The target is tubulin-specific chaperone A from Tuberaceae.

Target sequence: MDRIQTSAQLLAELTQYQQAYKALAKRIETKLGRHEEDARGVRYTAEQIAYRAEMLKHVLEPMYGELHGLGAKVEKMEREFRDLEAAEALLSLRGGSQ

Starting nanobody, numbered sequentially rather than by an antibody scheme: DVQLVESGGGLVQPGGSLRLSCAASGRLFGYYSVGWFRQAPGKAREFVVAISPNGRTKDAVSLEGRFTISRDNAKNTVYLQINSLRPEDTAVYYCASRLGYFIPLNTSEGIWQYWGQGTLVTVSS

Modelled complex:
Amino acid sequence: MDRIQTSAQLLAELTQYQQAYKALAKRIETKLGRHEEDARGVRYTAEQIAYRAEMLKHVLEPMYGELHGLGAKVEKMEREFRDLEAAEALLSLRGGSQ
Amino acid sequence: DVQLVESGGGLVQPGGSLRLSCAASGRLFGYYSVGWFRQAPGKAREFVVAISPNGRTKDAVSLEGRFTISRDNAKNTVYLQINSLRPEDTAVYYCASRLGYFIPLNTSEGIWQYWGQGTLVTVSS
């Protein structure tokens, strides 16, 4: 009983982190899309290309850090959920199989 | 939104090789990591291999290096070469993508953003 409730609570929390990950990824995609569209039809020197790449990296760096942290959290919680779900299934089989 | 279409699946004999393709839409494809997952009949979908935008790869340890992934960003396409095919490699193979620019590869299924419909690989004599 408590393990089943714990599994449902973990699933709900996992879903929230997955959604947060995807929302942040979407924000990053929006900035990348703007960066690409701003360059459309423009010829840049090698120096300008390097400058644009460095500025993009600088703008996105804190968002990458946050995304990496969310991804690590989701990965850990997915393992925990699978382990808990497997344990609950084994208990259910023992209780129901007779 | 990114659309992914797998192709190249089919029937092959044990010991053979097969090359799968994953074609993607969109001009941002060069920013994405692309991965392959597979689902055998009656089993959960599992990670196979992925490649980052900068060419770094990660594969499942259990696959013993028989799966080689590569990408051609000019064609918005990722390839999966499967060698030394075994009957246990029989599965539907799915291509997936996620934002990967300067982000380490992560094999967690729940954060992969875009998925193809799958292509069936059958390994049988």

All structures and effects of mutation described here are computed, inferred from how a predictive model scores the interface, and none is measured.

The first variant carries Y32->V in the binder's CDR1, and predicted affinity decreases. The tyrosine lies against target E29 and hydrogen-bonds to it, whereas valine keeps no steady contact. A short side chain without a hydroxyl probably cannot reach or satisfy this carboxylate. The starting design remains the running best.

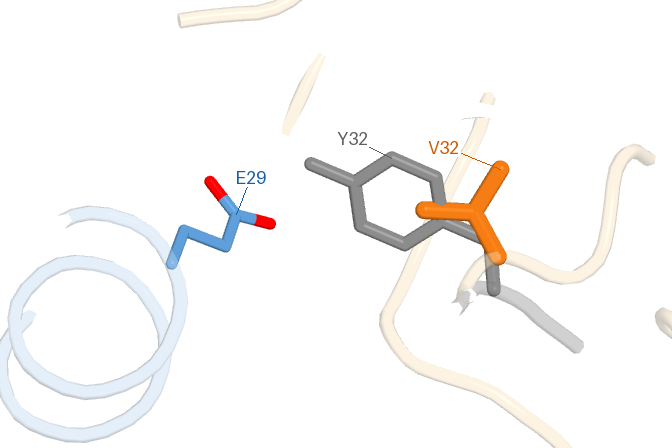
Y32->V beside target E29, with the old side chain in gray, the new one in orange and target residues in blue. Only one of the repeated predictions is pictured each time, with dashes for its possible hydrogen bonds; the text follows the consensus of the predictions, so the two can differ.

Combining R27->K and Y31->P in CDR1 with N106->G and S108->L in CDR3 is predicted to be strongly deleterious. The model cannot place this variant reliably, so only the old contacts offer clues. Binder Y31 rests on target L32 and hydrogen-bonds to E36, while binder S108 hydrogen-bonds to target E78. Both hydroxyls are removed, but no single mutation can be blamed.

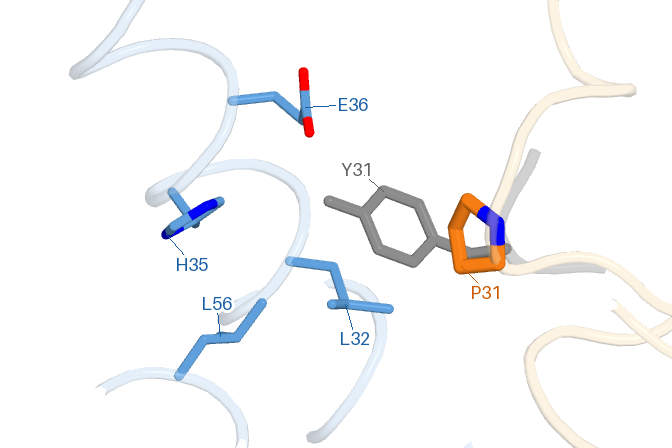
Y31->P laid onto the earlier design's pose, with target L32, H35, E36 and L56.

With L28->N, Y32->N, Y101->T and Q113->Y, predicted affinity falls sharply. No dependable binding pose emerges. In the running best, binder L28 covers target L32, G33 and E36, binder Y101 meets target Y64, and binder Y32 and Q113 hydrogen-bond to target E29. Replacing leucine and two tyrosines with small polar residues plausibly removes too much buried surface.

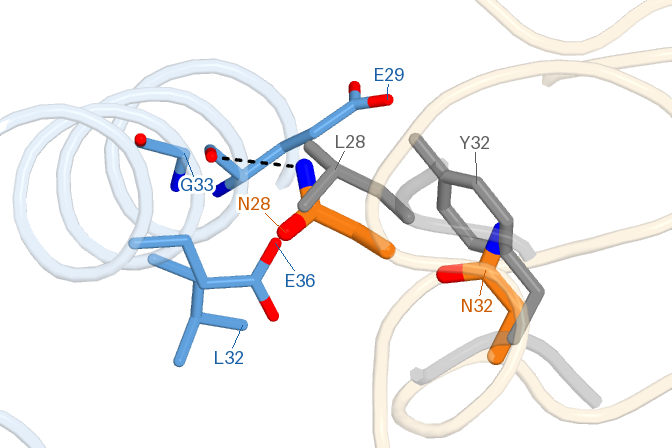
L28->N and Y32->N near target E29, L32, G33 and E36.

The variant with R27->K, P104->V, S108->R and I111->F is far inferior by the score. Its position on the target is uncertain. Binder I111 normally sits against target Y21, G71 and V74, where a phenyl ring may not fit. Arginine at binder position 108 might seem suited to target E75 and E78, but any benefit is hidden in this combination.

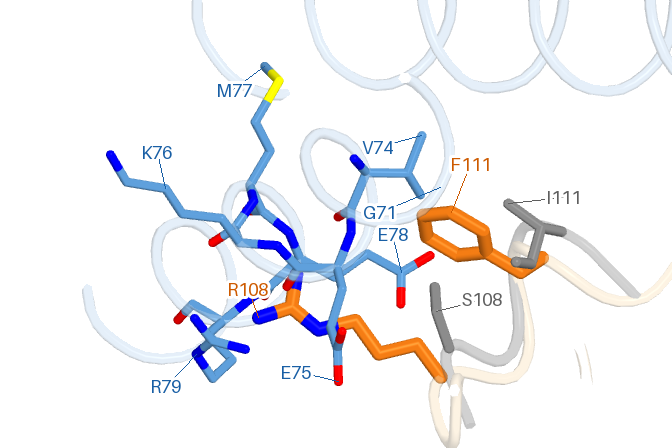
I111->F and S108->R laid onto the earlier design's pose, with target residues including G71, V74, E75 and E78.

Predicted affinity is much lower with L28->F, R98->P, I103->L and S108->P. Again the complex is unresolved. The mutations remove the side chains that hydrogen-bond from binder R98 to target Y21 and from binder S108 to target E78. Two new prolines could also distort CDR3, although their effects are not isolated.

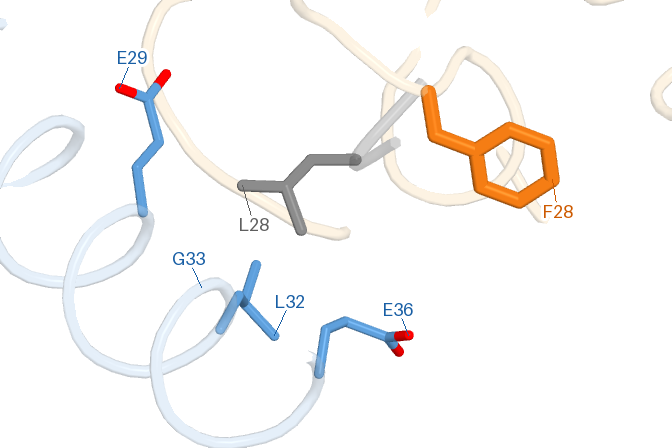
L28->F laid onto the earlier design's pose, with target E29, L32, G33 and E36.

P104->S in CDR3 is predicted to be neutral. Proline and serine both merely graze target H68, which suggests that the proline ring contributes little here. The running best is unchanged.

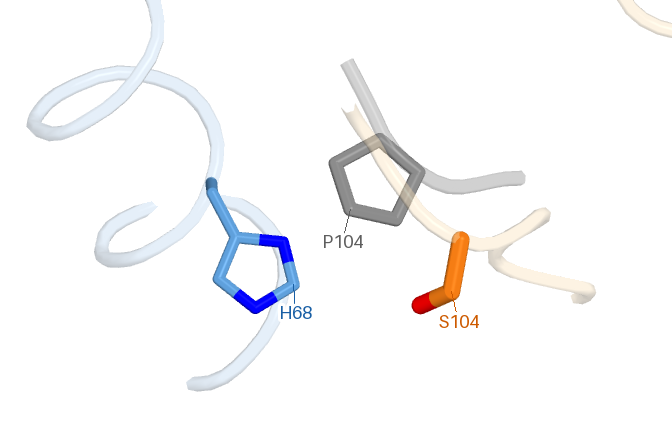
P104->S beside target H68.

When L99->H is made in CDR3, predicted affinity falls. Leucine nestles against target A25, I28 and E29. Histidine keeps the I28 contact and gains a hydrogen bond to target Y64, but leaves A25 and E29. The new bond apparently does not compensate for putting a polar ring on a largely nonpolar patch.

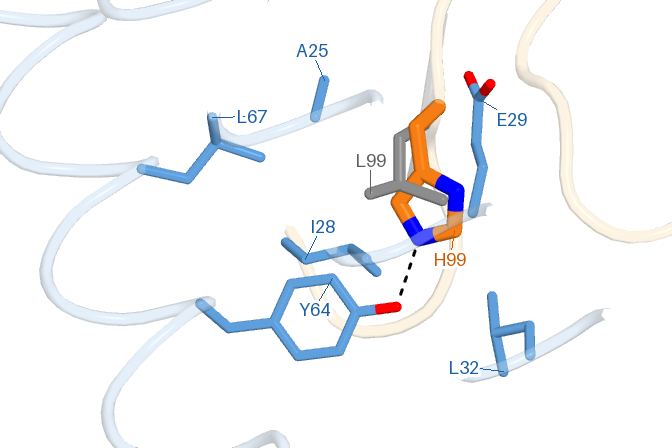
L99->H among target residues including A25, I28, E29 and Y64.

Together, L99->F, F102->Y, S108->P and G110->T are predicted to be highly deleterious. There is no trustworthy pose to inspect. The mutations enlarge binder residue 99 beside target A25 and I28, and alter binder residues 108 and 110, both hydrogen-bonded to target E78. Crowding or a changed loop shape could be responsible.

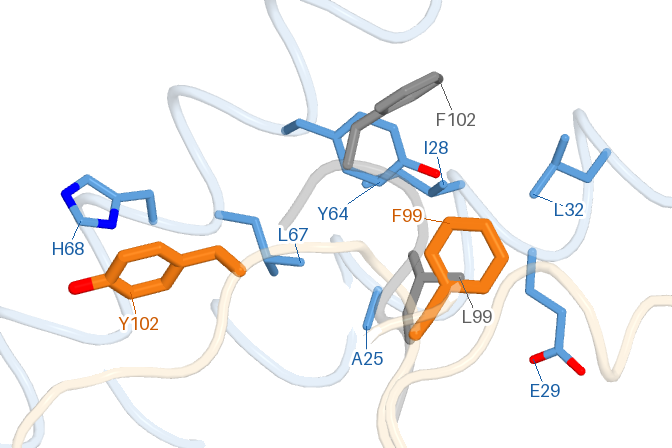
L99->F and F102->Y near target residues including A25, I28, Y64 and H68.

For L28->I, Y32->N, R98->Y and Y101->F, predicted affinity decreases greatly. The model finds no convincing arrangement. Two substitutions are conservative, but the others replace binder Y32 and R98, hydrogen-bond partners of target E29 and Y21. The loss of Y32 echoes the valine result, without establishing it as the cause.

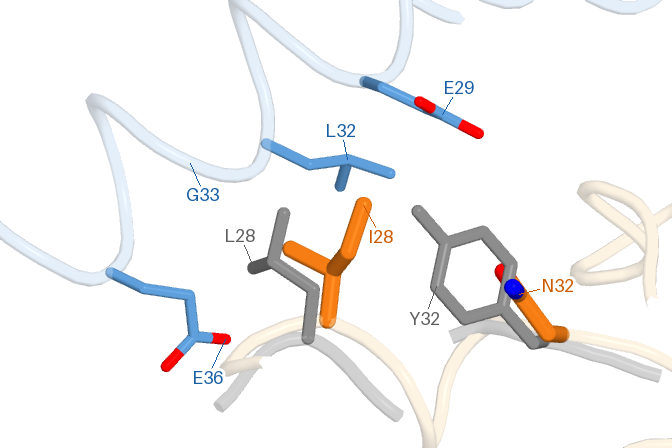
L28->I and Y32->N near target E29, L32, G33 and E36.

The single CDR3 mutation W112->D makes predicted affinity far lower. The tryptophan only brushes target K22, so its contacts do not explain why the variant has no reliable pose. It may support the fold of CDR3, a role that a small charged residue would fill poorly, even one near a lysine.

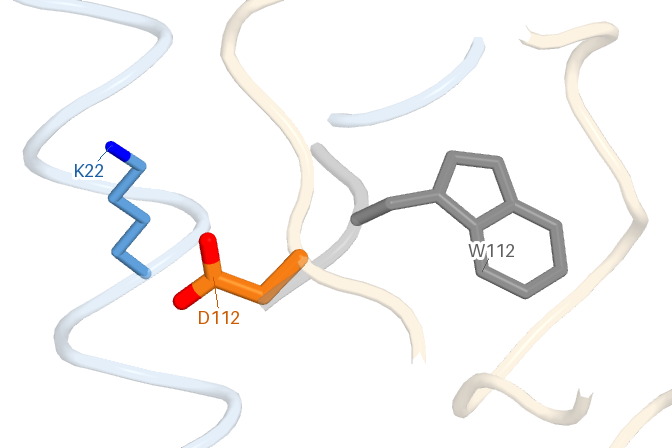
W112->D beside target K22.

With I111->L in CDR3, predicted affinity increases. Leucine touches the same target residues as isoleucine: Y21, G71 and V74. Around it, binder N106 gains a hydrogen bond to target E75 and the binder W112 backbone gains one to target K22, while a few packing contacts disappear elsewhere. Moving the side-chain branch outward may let the loop settle better against the helices. This variant becomes the running best.

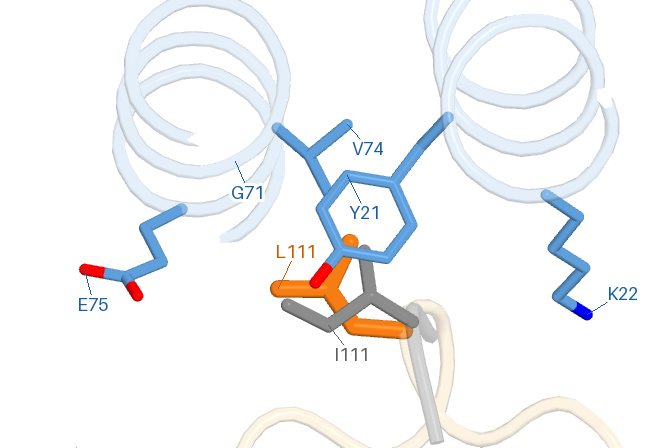
I111->L with target Y21, K22, G71, V74 and E75.

Adding G100->S to the L111 design gives a variant that is inferior by the score. Glycine has no steady target contact, and serine barely reaches target Y64. Their neighbors change more: binder Y101 trades its backbone hydrogen bond to Y64 for packing, and binder F102 loses contact with Y64. Glycine probably permits a backbone shape that serine disfavors.

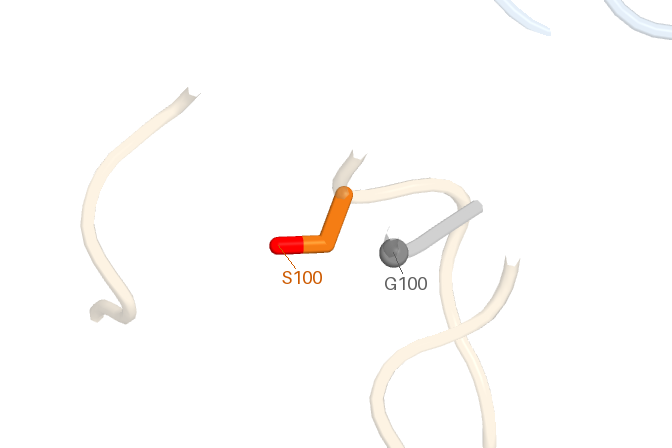
G100->S, with no target residue close enough to be drawn.

Predicted affinity rises when R98->V, L99->V, I103->G and G110->R are introduced together in CDR3. Where glycine only skimmed the surface, binder R110 lies along target L14, Q18, V74 and E78, hydrogen-bonding to Q18 and forming a salt bridge with E78. Arginine suits such a site because it combines a long nonpolar stem with a charged tip.

Meanwhile, binder V99 fits against target A25 and I28, and the binder G100 backbone bonds to target Y64. Binder V98 gives up the hydrogen bond to target Y21, and binder G103 loses the contacts with target Y64 and L67. R110 is an attractive explanation, but no variant isolates it. All four mutations join L111 in the new running best.

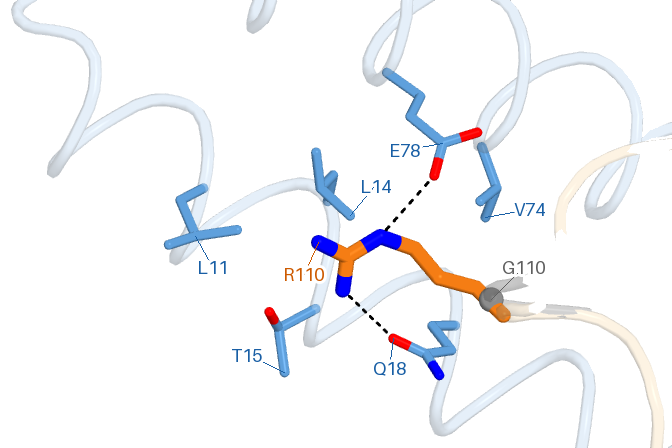
G110->R with target L11, L14, T15, Q18, V74 and E78.

The set R27->G, Y32->L, P104->K and S108->E is predicted to be deleterious. Binder L32 loses the tyrosine's hold on target E29, and binder E108 replaces a hydrogen bond to target E78 with a meeting of two negative charges. Binder K104 still touches target H68. Removing binder R27 may relieve repulsion from target R40, but the changes at 32 and 108 plausibly outweigh that.

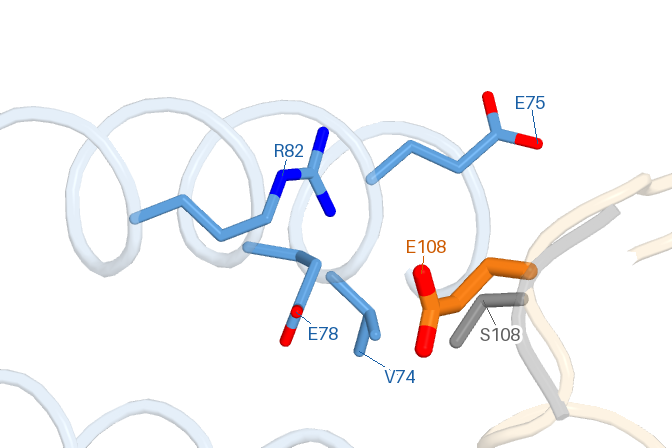
S108->E with target V74, E75, E78 and R82.

Predicted affinity is lower after Q113->W in CDR3. Glutamine rests on target A25, whereas tryptophan lies against target K22, and the backbone hydrogen bond from binder W112 to K22 disappears. The bulky ring may disturb that neighboring interaction, and the mutation is not kept.

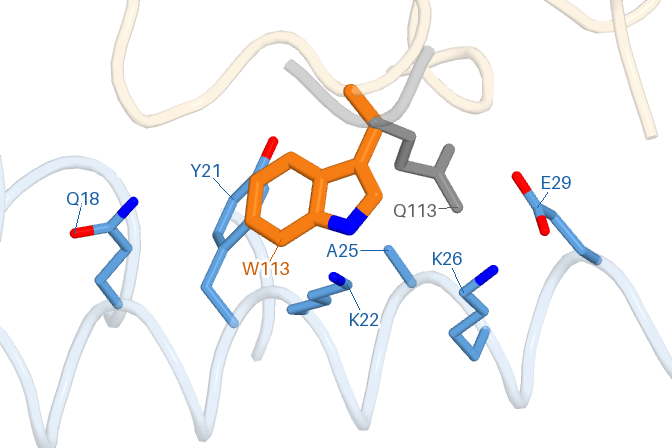
Q113->W among target residues including Y21, K22, A25 and E29.

V99->Y in CDR3 is predicted to be severely deleterious. Valine fits against target A25 and I28, but with tyrosine no credible pose is found. Taken with the histidine result and the phenylalanine combination, this suggests a site that accommodates aliphatic side chains better than rings.

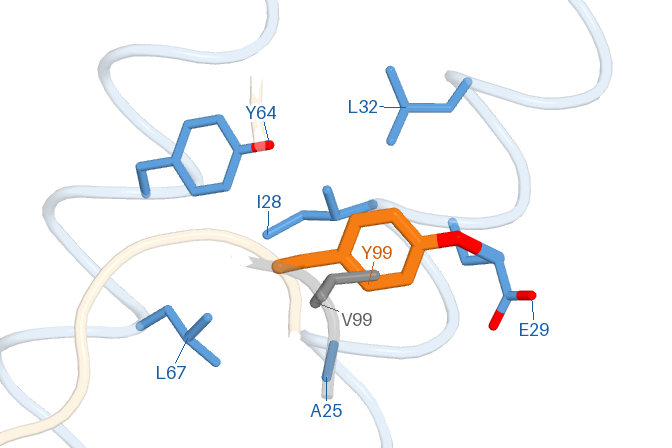
V99->Y among target residues including A25, I28, L32 and Y64.

The best design overall carries R98->V, L99->V, I103->G, G110->R and I111->L. Its interface is modelled with confidence, and its predicted affinity is much higher than that of the starting nanobody.

Its sequence is: DVQLVESGGGLVQPGGSLRLSCAASGRLFGYYSVGWFRQAPGKAREFVVAISPNGRTKDAVSLEGRFTISRDNAKNTVYLQINSLRPEDTAVYYCASVVGYFGPLNTSERLWQYWGQGTLVTVSS

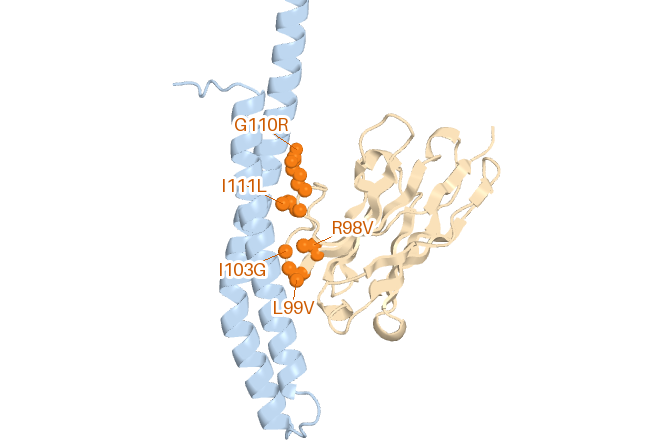
The final complex, with the target in pale blue, the binder in pale orange and side chains that differ from the start as orange spheres.

For this helical target, the predictions favor modest aliphatic side chains at two CDR3 positions: valine or leucine at 99 against target A25 and I28, and leucine at 111 against target Y21, G71 and V74. They favor hydrogen-bond donors facing the target's glutamates, with binder Y31 at E36, Y32 and Y114 at E29, and S108 at E78. The best model also places binder R110 between target Q18 and E78, and binder L28 on target L32, although neither contribution is tested alone.

Binder G100 and W112 are best retained, probably for the shape of the loop, while position 104 tolerates serine. The predictions argue against rings at binder position 99, short nonpolar replacements for Y32, tryptophan at 113 and, less certainly, a negative charge at 108 facing target E78.